# An antibody Fv against a tail fiber assembly protein

Our target is a tail fiber assembly protein from Enterobacteriaceae, possibly just one domain of it: MEFITVQDAVYASQAGDVIDCLIEIEGLGLLPFSASKGDPEAHGRQLYEELVAGKWGAIAAYTPPDEGKTAARTAAAAQALKAARFAEATAVIDALQFAVDSGEATGDEAEQLVTWQQYRLALMRVKVTGASPELPERPADVEQ

And here is the antibody Fv we start from: VH: EVQLQESGAELMKPGASVKISCKATGYAVKRRPMEWIKQRPGHSLEWIGEINPKYSSIYYNEKVKGKVTFTADASSNTAYMQLSSLTSEDSAVYYCARRLRSGLYWGQGTTLTVSS VL: DIELTQSPATLSVTPGDSVSLSCRASQSVGVYLHWYQQKSHESPRLLIKYVKELESGIPSRFSGSGSGTDFTLSINSVETEDFGVYFCQQHTLGSSTFGGGTKLDIK

A model of the two together, with the target as the first chain:
Amino acid sequence: MEFITVQDAVYASQAGDVIDCLIEIEGLGLLPFSASKGDPEAHGRQLYEELVAGKWGAIAAYTPPDEGKTAARTAAAAQALKAARFAEATAVIDALQFAVDSGEATGDEAEQLVTWQQYRLALMRVKVTGASPELPERPADVEQ
Amino acid sequence: EVQLQESGAELMKPGASVKISCKATGYAVKRRPMEWIKQRPGHSLEWIGEINPKYSSIYYNEKVKGKVTFTADASSNTAYMQLSSLTSEDSAVYYCARRLRSGLYWGQGTTLTVSS
Amino acid sequence: DIELTQSPATLSVTPGDSVSLSCRASQSVGVYLHWYQQKSHESPRLLIKYVKELESGIPSRFSGSGSGTDFTLSINSVETEDFGVYFCQQHTLGSSTFGGGTKLDIK
């Protein structure tokens, strides 16, 4: 079996041990093929070695499936977390503000109001630019 | 036990800059707000501002904007206040104080004298 | 900015007298009003937090009252250790103000 051409080579795995391509065989036309380092067939292993040696041109880099969509989903999840924390802070502040405005707040509640206001302001200023934004620490997460 | 230890008295010339330190013991300076207060001889207490490293916020009294800079260093557990372009009106005692749930805990004060 | 006006500026009393010190705010400060005592050559000491909450270790002869814009520090039966200057303080997010002080002197 002799290949007339080998085209459109691309790494099909992150490890680089599988290369997808199109092979042209006389009488059969252009066919999809997966060449691998551990291919059970000798011609598959030989094609893999020819491809990595550059005989059939450049090999396109591996692209994980849906990587662009995965990054967008991760950024959306990060933005949603920030929004949820902001909504939580707003509800806590509203309840504490009501206690303060009514004259019923304890000193601890008055102090918590100031702390939660500072937290919400810091939270508002966070720019979500990636999958794991550094959100400010919630006031209730750590005791002194 | 929580303690705030301020740097020693300073004698400075007009136009100079000075950096007053406030070293905390018994808590992490990055976890609580630090307030700075000025008191001129025979005058009331004047709030200079607050640094809150936990929420990356700094507030200055409008009267001191451009003169004062706050910093905090977690590794030495020390807060700093820098005063620039000193004049005789900057001669005062400067306190650092931390706000905790139950109130302010004050340093011993740093006396600054600006004299030609 | 919120101004705090303390009156009187000086109050001369005999030990055993009961006194009231006034602090008036230019606008409502809610519960964010605190009282400090300062003796000569010392740092201020917190007496009362949040209008009326006595700080731990402060004698019960001290009390705070008031609401909105008008606040009072009361000392029932002044002792010789109580002479000094008294300051009120307000705070909000990112701002704080002290009153001018009331000096409590021996008559």

The site is a helical surface running from Q97 to A122, together with the nearby loop from P136 to Q144. Antibody residues carry the prefix VH or VL, numbered sequentially along each chain, and unprefixed residues belong to the target. Nothing here is measured: every structure and every effect on binding comes from a computational prediction.

## The edges of the site

We begin with VH L100P and VL G30K. The leucine, in CDR-H3, only grazes E111, and the glycine, in CDR-L1, has no steady contact.

Predicted binding is improved, and we keep both mutations. VL K30 lies against V100 and forms a salt bridge with D101, while the proline makes no consistent contact. Lysine's greasy stem and charged tip plausibly suit this pair of neighbors, though the proline could contribute by shaping its loop.

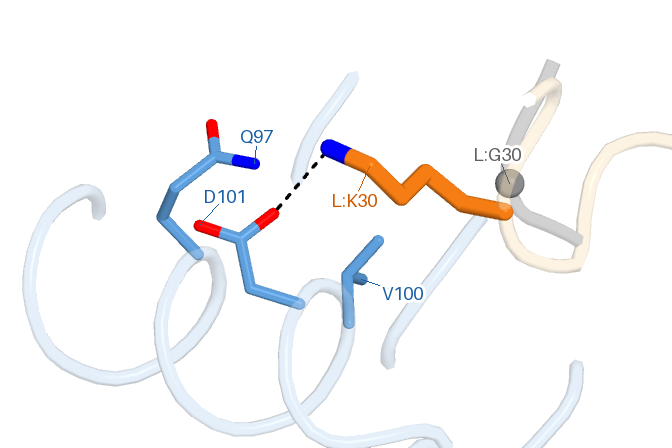
VL G30K beside Q97, V100 and D101, with the old side chain gray, the new one orange and target residues blue. The close-ups each come from a single predicted structure, whose polar contacts are dashed; some don't hold up in repeat predictions, and the text doesn't count them.

Next come VH R31E and VL E53L. The arginine brushes E143, and the glutamate hydrogen-bonds to the backbone of G107.

This pair is predicted to weaken binding sharply. VH E31 puts a negative charge near E137, and the leucine gives up the hydrogen bond. The salt bridge from VH K54 to E143 also disappears. Both charge repulsion and lost polar contacts probably count.

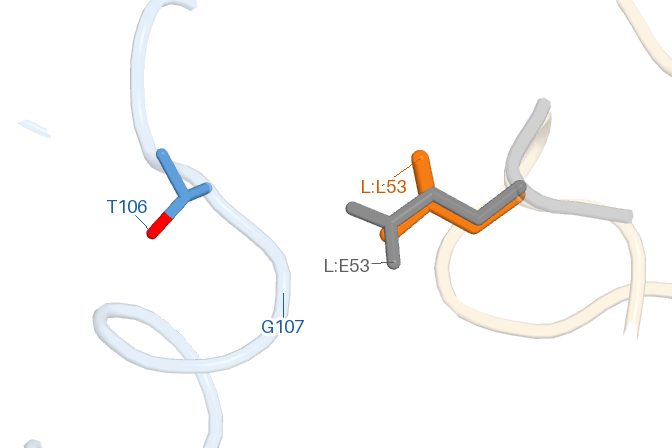
VL E53L next to T106 and G107.

Now take VH K54Q with VL Y32N. The lysine rests on E137 and pairs with E143. The tyrosine covers A110 and V114 and hydrogen-bonds to the A110 backbone.

Against the best design so far, predicted binding is reduced. Both replacements only skim the target. A neutral glutamine cannot form the salt bridge, and asparagine is probably too short to cover the helix as the ring does.

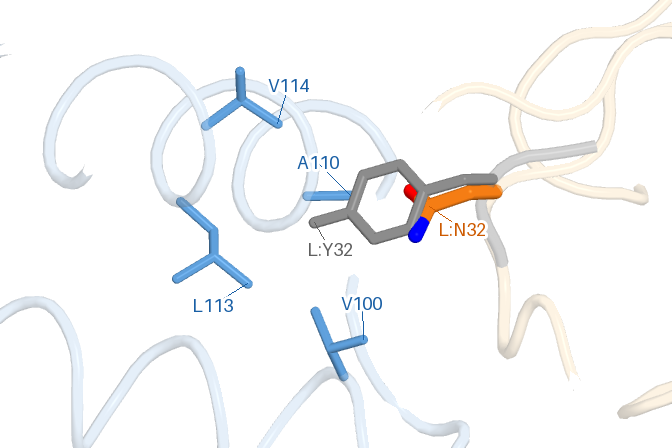
VL Y32N with V100, A110, L113 and V114.

## Around E111 and Q118

The next mutant combines VH N52Y and VH R101I. The asparagine hydrogen-bonds to Q118, and the arginine leans on E143.

The model predicts stronger binding, so this becomes the best design so far. VH Y52 packs against Q118, and CDR-H3 engages E111: VH P100 rests on it, the backbones of VH I101 and VH S102 hydrogen-bond to it, and the serine side chain adds another bond. These gains apparently outweigh the lost links from VH R32 to Q144 and VH K54 to E143, but we cannot divide the credit between the mutations.

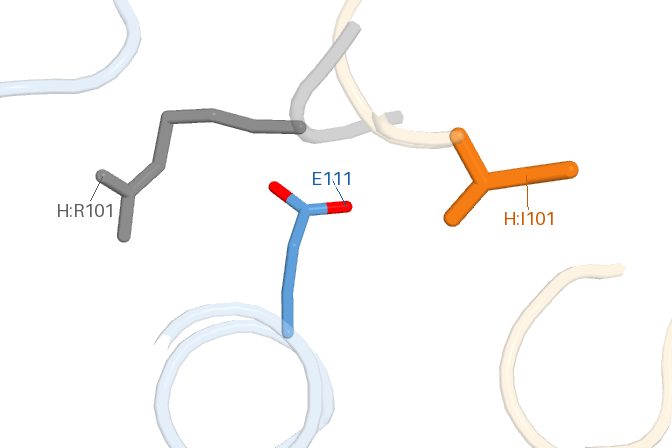
VH R101I near E111, with the old binder laid onto the new pose.

From there we try VH Y52F and VL V31M. The tyrosine sits on Q118, and the valine just reaches A110.

Predicted binding is essentially unchanged, and we adopt neither. Phenylalanine still packs on Q118, which suggests the hydroxyl matters little here. Methionine spreads across V100, A105 and A110, yet that extra contact brings no evident net gain.

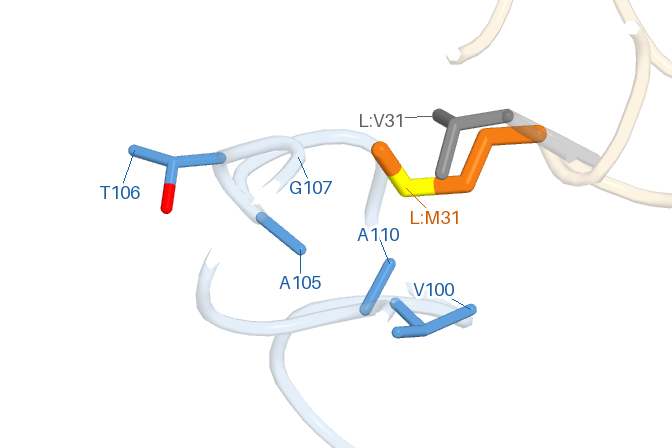
VL V31M among V100, A105, T106, G107 and A110.

## CDR-H2 and its surroundings

Consider VH Y55F with VH S57G. This tyrosine nestles among Q118, Y119, A122 and P136 and hydrogen-bonds to the backbone of E137. The serine hardly touches Q118.

Here predicted binding falls steeply. Phenylalanine keeps the packing and adds T115, but has no hydroxyl for E137. Glycine still only grazes Q118, and the backbone bonds from CDR-H3 to E111 vanish. The missing hydroxyl is a likely cause, although glycine could also loosen the loop.

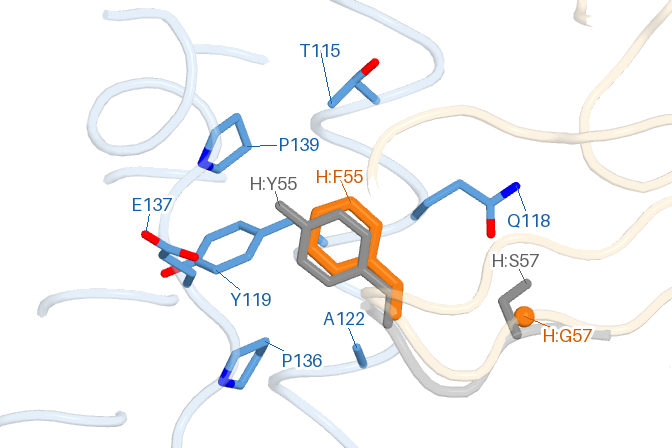
VH Y55F and VH S57G with T115, Q118, Y119, A122, P136, E137 and P139.

Then we have VH R32Y and VH S57K, replacing residues in faint contact with Q144 and Q118, respectively.

The mutant is predicted to weaken binding. The new tyrosine merely brushes E143 and Q144, while the lysine brings positive charge close to R125. Repulsion there may explain why VH E50 loses its hydrogen bond to Q118, and VH Y55 its bond to E137. A new salt bridge from VH R99 to E111 is evidently not enough.

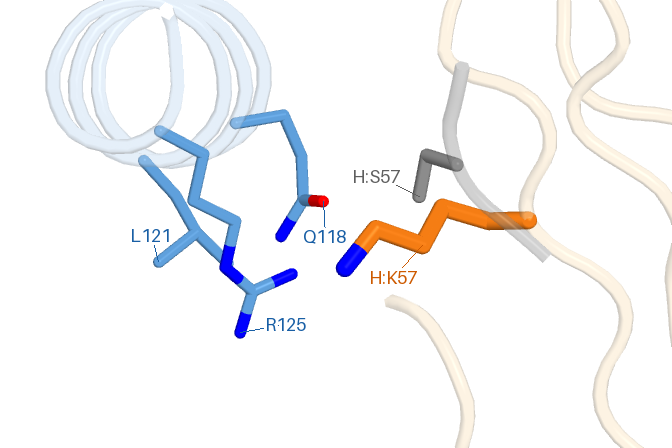
VH S57K near Q118, L121 and R125.

## Along the helix from A110 to Q118

We turn to VH P100G and VL L93N. The proline packs against E111, and the leucine, in CDR-L3, against Q118.

Predicted binding is greatly reduced. Asparagine trades the packing for a hydrogen bond to Q117. Glycine makes no steady contact, and VH I101 and VH S102 both let go of E111. Perhaps proline's rigidity helps hold their backbone in position.

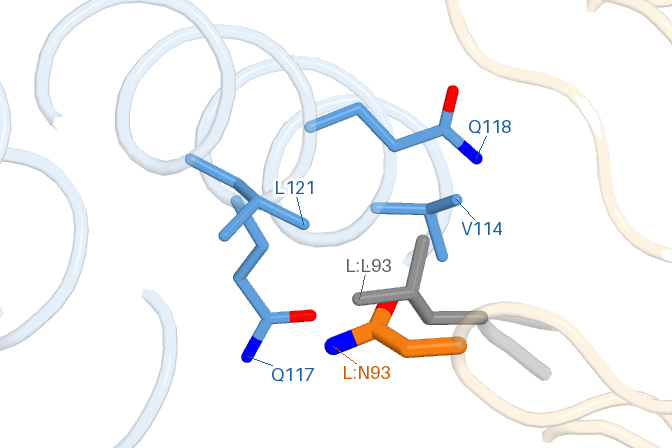
VL L93N facing V114, Q117, Q118 and L121.

What about VL Y32P with VL L93I? The tyrosine lies over A110 and V114, bonded to the A110 backbone, and the leucine meets Q118.

The prediction is for much weaker binding, and the model cannot place the antibody reliably, so we have no contacts to interpret. Proline lacks both the aromatic ring and the hydroxyl, and isoleucine branches closer to the backbone than leucine. Either change could spoil the fit.

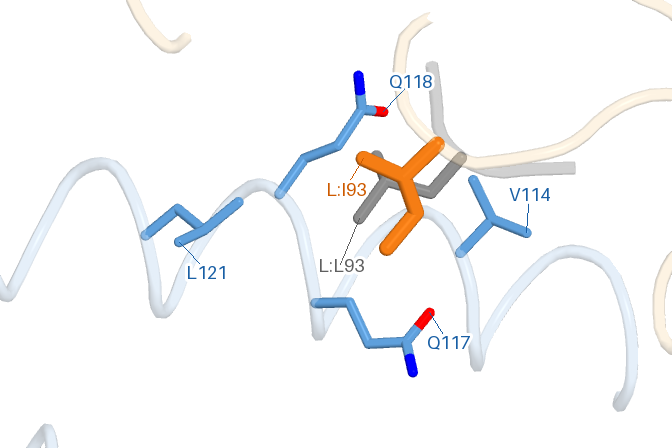
VL L93I with V114, Q117, Q118 and L121.

Now we make two neighboring mutations, VL V31T and VL Y32T. The valine grazes A110, while the tyrosine packs on A110 and V114 and supplies that same hydrogen bond.

Again predicted binding drops heavily, with no trustworthy pose. Threonine has a hydroxyl, but presumably neither tyrosine's reach nor its broad face. All three mutants lacking VL Y32 fare worse, although each carries a second mutation.

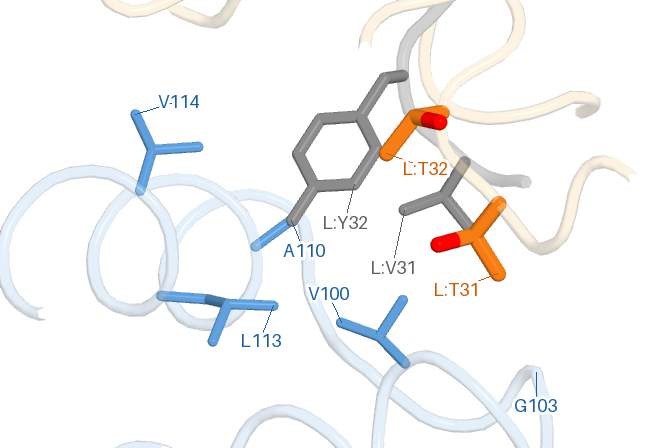
VL Y32T and VL V31T with V100, G103, A110, L113 and V114.

Next are VH G26N and VL Y50W. The glycine barely meets Q144. The tyrosine, in CDR-L2, covers G107, A110 and E111 and hydrogen-bonds to E111.

Predicted binding is reduced. The asparagine finds no stable partner. Tryptophan covers the same three residues without the hydrogen bond, and CDR-H3 loses its packing and backbone bonds to E111. The bulkier ring may disturb the arrangement around that glutamate.

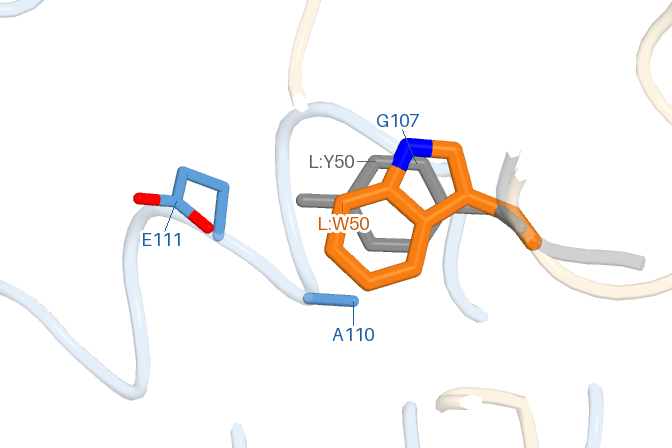
VL Y50W over G107, A110 and E111.

## Between the helices and the P136 to Q144 loop

We revisit VH Y55F, this time with VL L93V. The tyrosine spans Q118, Y119, A122 and P136 and bonds to the E137 backbone, and the leucine rests on Q118.

Together they are predicted to weaken binding severely. Packing actually extends, with phenylalanine adding T115 and valine adding V114 and Q117, but the bond to E137 is gone. Two large losses now share VH Y55F, which points toward the hydroxyl without isolating it.

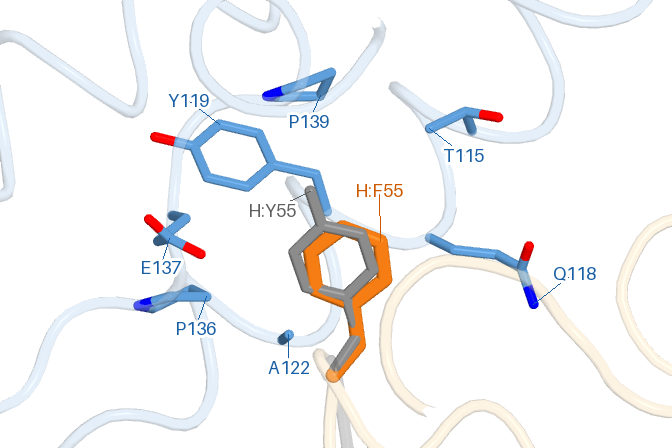
VH Y55F among T115, Q118, Y119, A122, P136, E137 and P139.

Another mutant pairs VH R31N with VL Y50S. The arginine now forms a salt bridge with E137, and the tyrosine covers G107, A110 and E111, hydrogen-bonding to the last.

A large reduction in predicted binding follows. Asparagine settles against E143 with no salt bridge, and serine scarcely reaches G107. CDR-H3 again loses its backbone bonds to E111, although VH R99 pairs with that glutamate. Removing both a complementary charge and a broad ring probably costs too much.

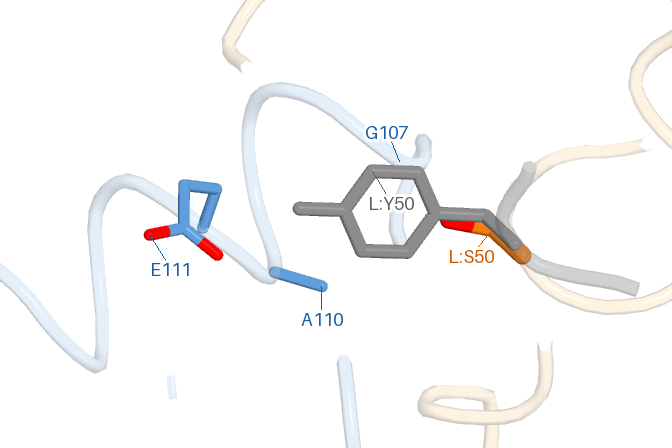
VL Y50S beside G107, A110 and E111.

Then come VH Y27S and VH K54N. The tyrosine lightly touches Q144, and the lysine lies along E137.

Binding is predicted to be weaker. Serine has no steady contact, and asparagine only skims P136, E137 and V142. A long, positive side chain may suit this acidic loop better. VH P100 and VH S102 also lose E111, which the local changes do not readily explain.

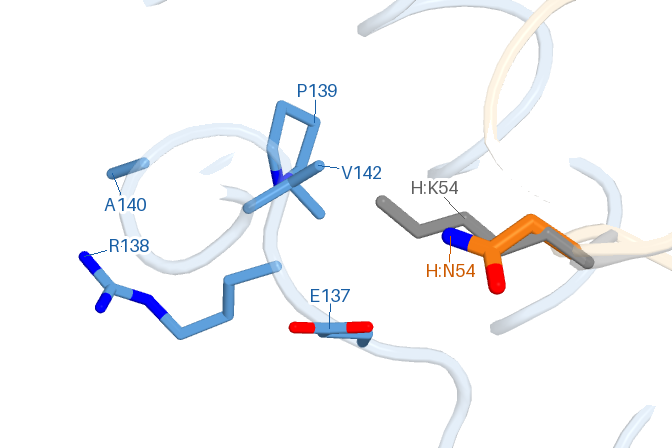
VH K54N alongside E137, R138, P139, A140 and V142.

## What this target wants

The best design overall is the fourth mutant, carrying VH N52Y, VH L100P, VH R101I and VL G30K. Its predicted binding is greatly improved over the start, and the modelled interface is moderately confident.

Here is its sequence: VH: EVQLQESGAELMKPGASVKISCKATGYAVKRRPMEWIKQRPGHSLEWIGEIYPKYSSIYYNEKVKGKVTFTADASSNTAYMQLSSLTSEDSAVYYCARRPISGLYWGQGTTLTVSS VL: DIELTQSPATLSVTPGDSVSLSCRASQSVKVYLHWYQQKSHESPRLLIKYVKELESGIPSRFSGSGSGTDFTLSINSVETEDFGVYFCQQHTLGSSTFGGGTKLDIK

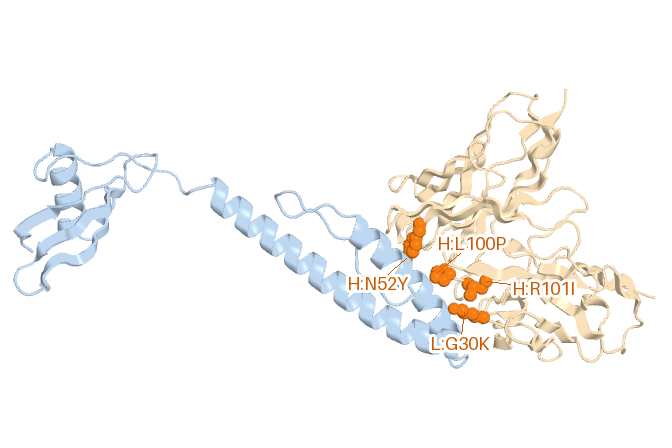
The final complex, with the target pale blue, the binder pale orange and side chains that differ from the start as orange spheres.

Because every mutation comes with a partner, each position's role is an inference. The predictions favor tyrosines that both pack and hydrogen-bond: VH Y55 reaching the E137 backbone, VL Y32 over A110 and V114, and VL Y50 at E111. They also favor VH P100, VH I101 and VH S102 gathered around E111. At Q118, they favor VL L93 and either tyrosine or phenylalanine at VH 52, alongside the hydrogen bond from VH E50.

At the edges, the model prefers long, positive side chains facing acidic residues, with VL K30 at D101 and VH R31 and VH K54 at E137, while VL E53 bonds to the G107 backbone. It disfavors negative charge near E137, positive charge near R125, replacing the three hydrogen-bonding tyrosines, and trading polar contacts for extra packing alone.